The target is bacterial holo-[acyl-carrier-protein] synthase.

Target sequence: MIRGIGIDIISVEKVARALSRQARFRNRVFTPPEQALCEQRPSPATHYAGKFAAKEAFLKALGREERRGIGWRDIEVLNTPGGQPYYRISGPAGAALAEAGGKVLLSLSHSDGFAVAFCLIEK

Starting binder sequence: QKYAKLYPKIGKKFAKLFKKYPEVFQKFVNALNSSSDGGLDDDDDDDGFPRFDDDDDDDDEKKEILKGALVAAKLYLASQ

The two are predicted to dock like this:
């Protein structure tokens, strides 16, 4: 049963600008493991944009009232050795996910200067 | 055109998702056609998040991309 759905699209260029112009953006939004995954890629900004879109999609799937108290770093977007993205949810975000249904799915794509993330929460 | 590579990639992913979860397709279509749906509604949140110097123009472009991806997904499903 689908309990929530979220989608987000973000410009890679806008994320690249935030990374270069806002000293706190990288560390306030992304955990060290997430940064390591992005920085080892040929185009780090593309992967930062993908992870940011995935975090936004998760928050949208939860709903506005459930977002309160959730930090960006509580919603980690990691990769398997094969490259598949997945969520690692902790803190208040983990509690909200468990109450909403407990299962979360992620689909992530990037091309043409944009990243798109799709999040489903199901029971 | 502008999103020629993006639409097929997203369309295939949407098509697979809609095939597995048919109810998601209708919810997504309803959200794109409705101005009152909170699921696609984006508010101003200044909780220390960087603003990308954006205004209403970004929301229109994102909706255009989503609509194009939805069309691509419909075409992919119809071709199966």
């Amino acid at each position: 049963m689908i309990r929530g759905i979220g989608i987000d699209i973000i410009s890679v260029e806008k994320v690249a600008r935030a990374l270069s112009r806002q000293a706190r953006f990288r560390n306030r939004v992304f955990t060290p493991p997430e940064q390591a995954l992005c920085e080892q890629r040929p185009s780090p900004a593309t992967h930062y944009a993908g992870k940011f879109a995935a975090k936004e999609a998760f928050l949208k799937a939860l709903g506005r009232e459930e977002r309160r108290g959730i930090g960006w770093r509580d919603i980690e977007v990691l990769n398997t050795p094969g490259g598949q993205p997945y969520y690692r949810i902790s803190g208040p975000a983990g509690a909200a996910l468990a109450e909403a249904g407990g299962k979360v799915l992620l689909s992530l794509s990037h091309s043409d200067g944009f990243a798109v993330a799709f999040c489903l929460i199901e029971k | 055109q502008k999103y020629a590579k993006l639409y097929p990639k997203i369309g295939k992913k949407f098509a697979k998702l809609f095939k597995k979860y048919p109810e998601v397709f209708q919810k997504f279509v309803n959200a794109l056609n409705s101005s009152s749906d909170g699921g696609l509604d984006d508010d101003d949140d200044d909780d220390g998040f960087p603003r990308f110097d954006d205004d209403d123009d970004d929301d229109d472009e994102k909706k255009e991309i989503l609509k194009g991806a939805l069309v691509a997904a419909k075409l992919y499903l119809a071709s199966q």

All structures and changes in binding described here are computed predictions, and none has been checked by measurement.

## Mutant 1

What happens when the starting binder takes I to L at position 10 (helix 1), K to L at 27 (helix 2) and G to D at 48 (loop)? Computed binding goes up, and this mutant becomes the template. The starting design has no reliable placement, but now L10 rests on target V116 and L27 on target I5, while D48 finds no lasting partner. Leucine plausibly suits these hydrophobic strand residues, though no single substitution can be credited.

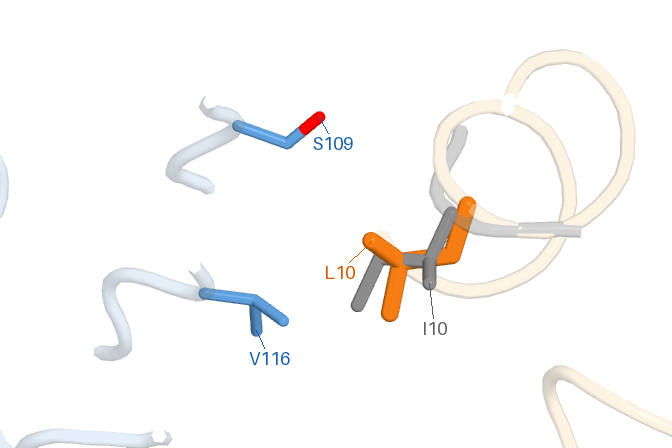
I to L at position 10 near target S109 and V116, with the old side chain gray, the new one orange and target residues blue. Dashes in these pictures mark polar contacts in a single prediction; the discussion ignores those that don't recur across predictions.

## Mutant 2

How does the template respond to L to I at position 6, L to T at 17 (both helix 1) and G to N at 68 (helix 3)? The combination is predicted to weaken binding, and the binder can no longer be placed reliably. In the template, L6 lies against target S111, D112 and V116, and L17 against F118, whereas G68 has no steady contact. Reshaping one leucine or making the other polar may loosen helix 1.

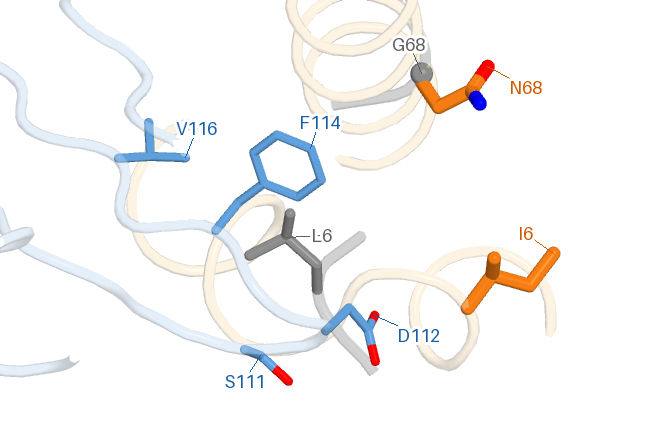
Substitutions at 6 (L to I) and 68 (G to N), overlaid on the template's pose, with target S111, D112, F114 and V116.

## Mutant 3

What about L to T at position 17 with L to Y at 40 (loop) and K to Q at 62 (helix 3)? This is a poorer predicted binder, with no dependable pose. The template's L40 only grazes target R64, but K62 packs against target I9 and hydrogen-bonds to its backbone. T17, shared with mutant 2, is a suspect, since small, polar threonine should cover target F118 poorly.

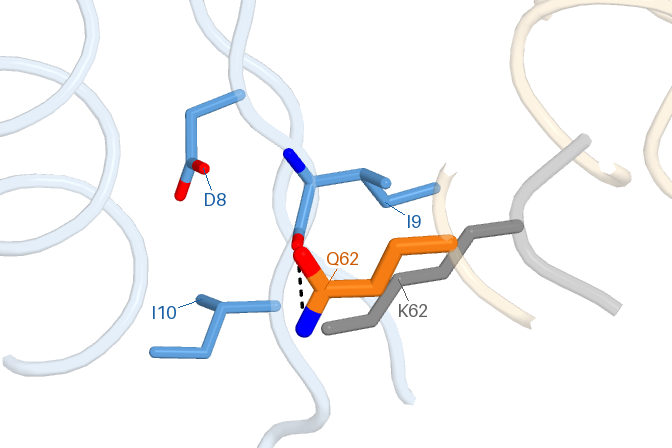
K to Q at position 62, with target D8, I9 and I10.

## Mutant 4

Does D to E at position 58, in helix 3, matter? Computed binding barely moves, so the template stays. Either acid forms a salt bridge with target K14, suggesting that both lengths fit. New contacts from binder F49 and P50 bring no clear benefit.

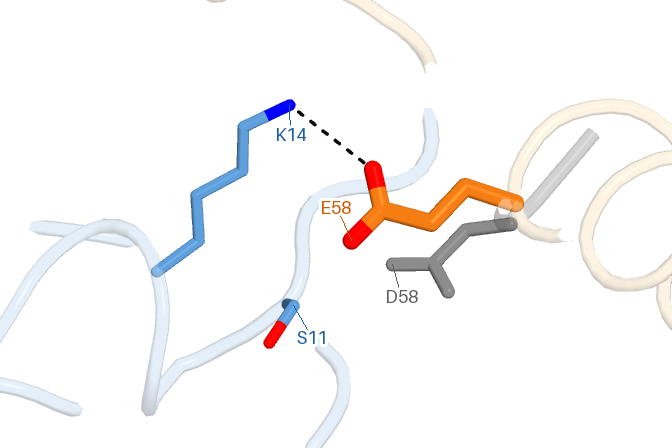
D to E at position 58, with target S11 and K14.

## Mutant 5

What does L to Y at position 40 do alone? Predicted binding is about the same. Y40 leans on target E56 instead of brushing R64, an exchange this loop seems to tolerate. Tyrosine alone is thus unlikely to explain mutant 3.

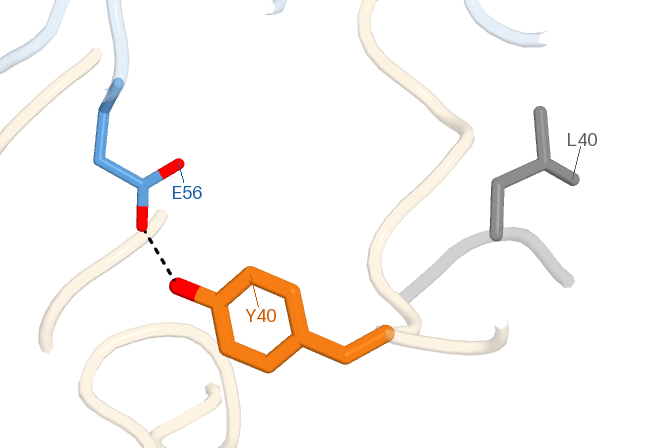
L to Y at position 40 near target E56, with the template overlaid on the new pose.

## Mutant 6

And if L to Y at position 40 comes with D to G at 41 (loop) and D to E at 60 (helix 3)? The set is expected neither to help nor to hurt. Y40 now reaches target E56, L59 and R67, while binder V24 leaves target I2. Positions 41 and 60 have no steady partner before or after.

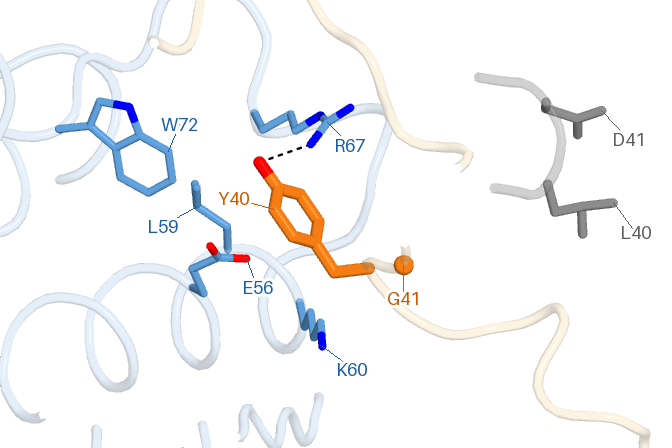
Substitutions at 40 (L to Y) and 41 (D to G), with the template overlaid on the new pose, near target E56, L59, K60, R67 and W72.

## Mutant 7

What follows from K to L at position 13, F to Y at 14 (both helix 1) and R to P at 51 (loop)? Computed binding goes down sharply, and no reliable pose remains. In the template, K13 touches target S109, F14 packs against I7, and R51 pairs with E56. Proline cannot form that salt bridge, and tyrosine may put a hydroxyl on a greasy surface, but their effects cannot be separated.

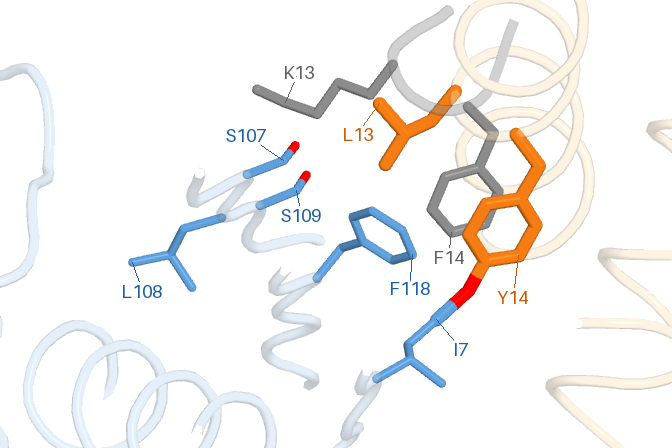
Substitutions at 13 (K to L) and 14 (F to Y), with target I7, S107, L108, S109 and F118.

## Mutant 8

How does D to S at loop position 41 fare? It leaves predicted binding essentially unchanged. Unlike the unpartnered aspartate, S41 hydrogen-bonds to target R67, and binder D43 gains a salt bridge with R64. Such bonds may add little where water competes for them.

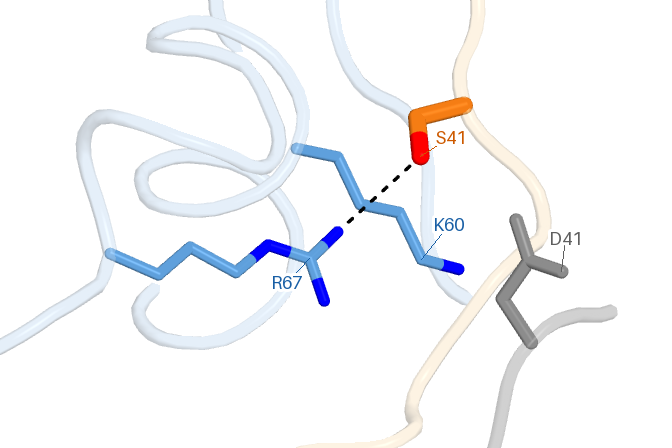
D to S at position 41 near target K60 and R67, with the template overlaid on the new pose.

## Mutant 9

What is the effect of L to Y at position 27? It is predicted to strengthen binding, and the mutant becomes the template. Tyrosine keeps leucine's packing on target I5 and adds a hydrogen bond to that residue's backbone. Doing both jobs apparently outweighs the packing lost by binder V24 and L66.

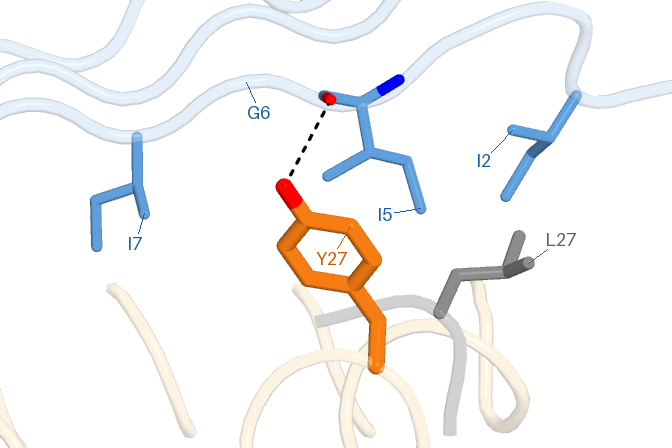
L to Y at position 27, with target I2, I5, G6 and I7.

## Mutant 10

Does D to E at loop position 44 make a difference? Computed binding holds roughly level, and the template stays. D44 barely reaches target R64 and E44 has no lasting contact, so little seems to be at stake.

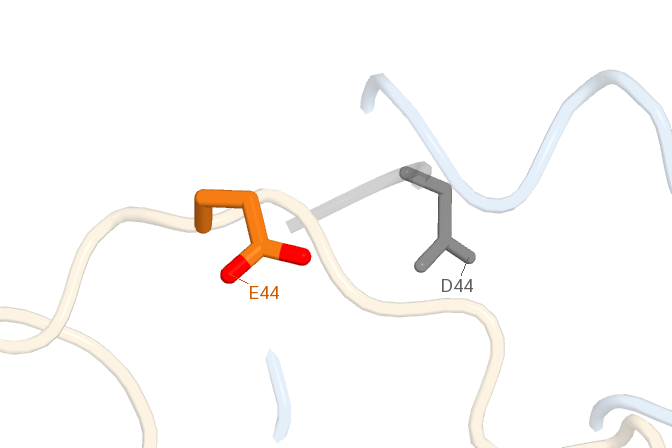
D to E at position 44, with the template overlaid on the new pose and no target residue near enough to draw.

## Mutant 11

What if L to I at position 6 and L to T at 17 accompany D to E at 58? They are expected to hurt binding, and the pose becomes uncertain. Since E58 kept its salt bridge to target K14 in mutant 4, the likelier cause is disturbed leucine packing around target V116 or F118.

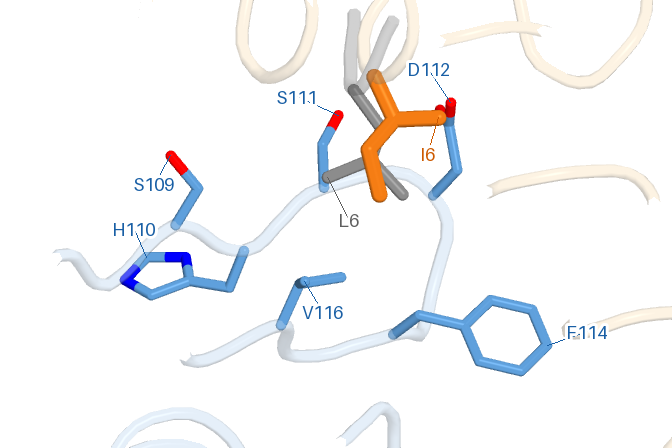
L to I at position 6, with target S109 to D112, F114 and V116.

## Mutant 12

How does K to I at position 62 compare with the template? It is predicted to diminish binding. Isoleucine still packs against target I9 but cannot hydrogen-bond to its backbone. Binder K13 also loses hydrogen bonds to target L108 and S109, and L6 stops packing on D112. Lysine's polar tip probably helps hold the binder in register.

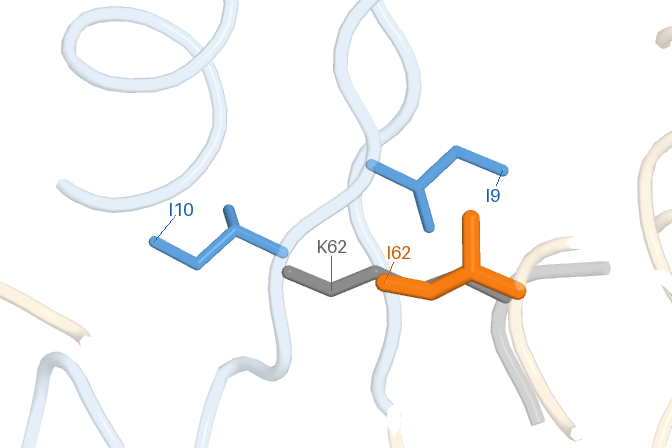
K to I at position 62, with target I9 and I10.

## Mutant 13

What comes of K to R at position 9, L to Y at 10 (both helix 1) and F to I at 28 (helix 2)? The result is a much poorer predicted binder that cannot be placed with confidence. The template's K9 hydrogen-bonds to the backbone of target H110, L10 sits on V116, and F28 spans I7 and F118. Tyrosine may be too bulky or isoleucine too small, but neither is tested alone.

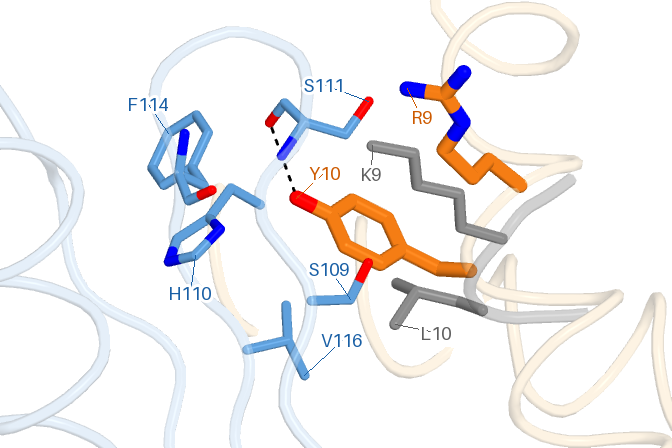
Substitutions at 10 (L to Y) and 9 (K to R), with target S109, H110, S111, F114 and V116.

## Mutant 14

What about E to Q at position 23 (helix 2), D to E at 48 and L to W at 66 (helix 3)? Computed binding goes down. Position 23 still touches target I2, and 48 remains unpartnered. W66 packs on target I7 and I9, which leucine only skims, while binder F14 loses I7. Crowding by tryptophan is one possible reason.

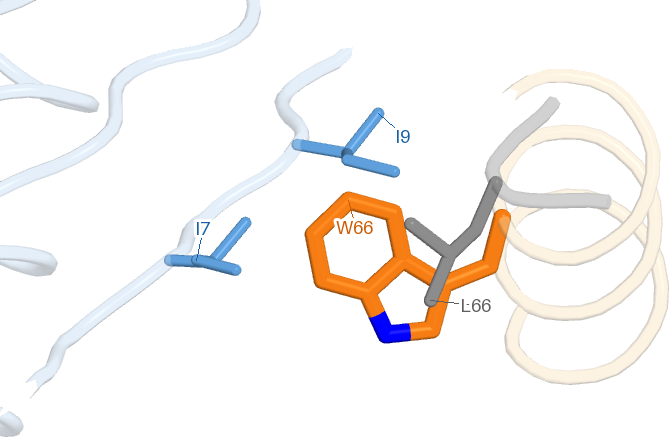
L to W at position 66, with target I7 and I9.

## Mutant 15

What happens with V to A at position 24 (helix 2), D to E at 58 and D to L at 59 (helix 3)? Together they are predicted to boost binding greatly, giving a new template. V24 packs on target I5 and F118, whereas A24 only brushes I2 and I5. E58 keeps the salt bridge to target K14, and position 59 stays out of steady contact.

Elsewhere, binder F14 moves from target I7 to F118, D37 pairs with R64, and the G39 backbone bonds to K60, though K13 loses its bond to S109. Alanine may make room for F14, but the contacts do not reveal which substitution drives the gain.

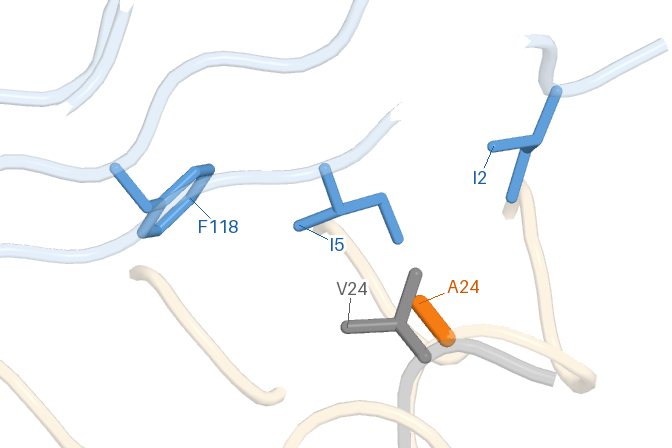
V to A at position 24, with target I2, I5 and F118.

## Mutant 16

How do L to I at position 6, L to Y at 40 and K to Q at 62 fare together? They are predicted to weaken binding severely. I6 keeps target S111 and the backbone bond to D112 but stops packing on D112 and V116. Q62 preserves both contacts with target I9. L40 also packs on I9 in this template, whereas Y40 has no steady partner, so a substitution tolerated earlier may now be costly. Binder D37 loses target R64 as well.

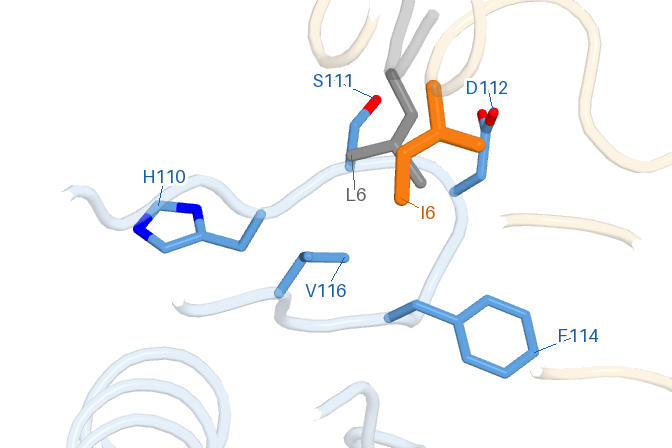
L to I at position 6, with target H110, S111, D112, F114 and V116.

## Mutant 17

What results from L to I at position 6, F to D at 52 (loop) and E to M at 58? Computed binding drops steeply, and the pose shifts. Binder F52 nestles among target I10, K14, V15, A18, F25 and F52, while D52 offers only a salt bridge to K14. M58 gives up its own bridge to K14 and merely grazes target S11 and F114, and I6 stops packing on D112. Emptying the hydrophobic pocket is a plausible cause, though it is not isolated.

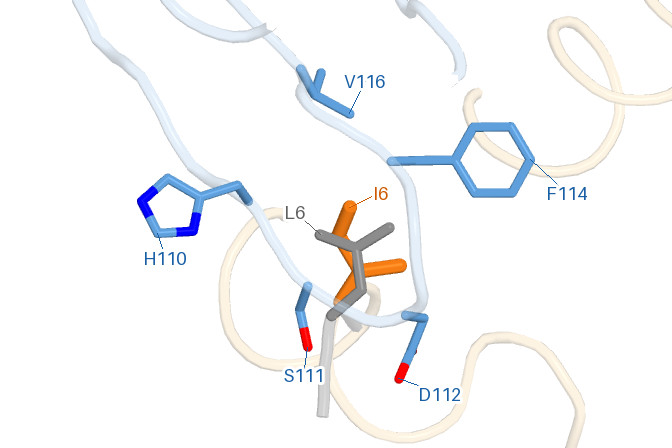
L to I at position 6, beside target H110, S111, D112, F114 and V116.

## What the predictions favor

Mutant 15 is the best design overall and a far better predicted binder than the start. It carries forward L10, A24, Y27, D48, E58 and L59.

Final binder sequence: QKYAKLYPKLGKKFAKLFKKYPEAFQYFVNALNSSSDGGLDDDDDDDDFPRFDDDDDELDEKKEILKGALVAAKLYLASQ

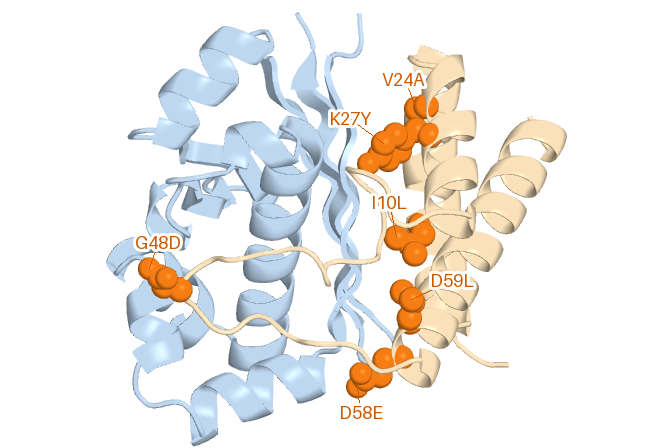
The final complex, with the target pale blue, the binder pale orange and side chains that differ from the start as orange spheres.

The predictions favor hydrophobic cover for the target's strands: binder L6 and L10 on V116, F14 and L17 on F118, and F28 across I5, I7 and F118, with a small residue at 24. Binder F52 fills the pocket by target F25, and F49 packs nearby.

Single substitutions give the clearest evidence, supporting tyrosine over leucine at binder position 27 and lysine over isoleucine at 62. Both can pack and hydrogen-bond to the target's backbone. Charge pairs complete the modelled interface, with an acid at binder 58 facing target K14, D37 facing R64, and R51 facing E56.

The predictions argue against removing the hydrogen-bond donor at binder position 62. Less certainly, because these occur only in combinations, they disfavor I6, T17, Y10, Y14, I28, P51, D52 and W66. Extra contacts from loop positions 40 and 41 alone bring no predicted gain.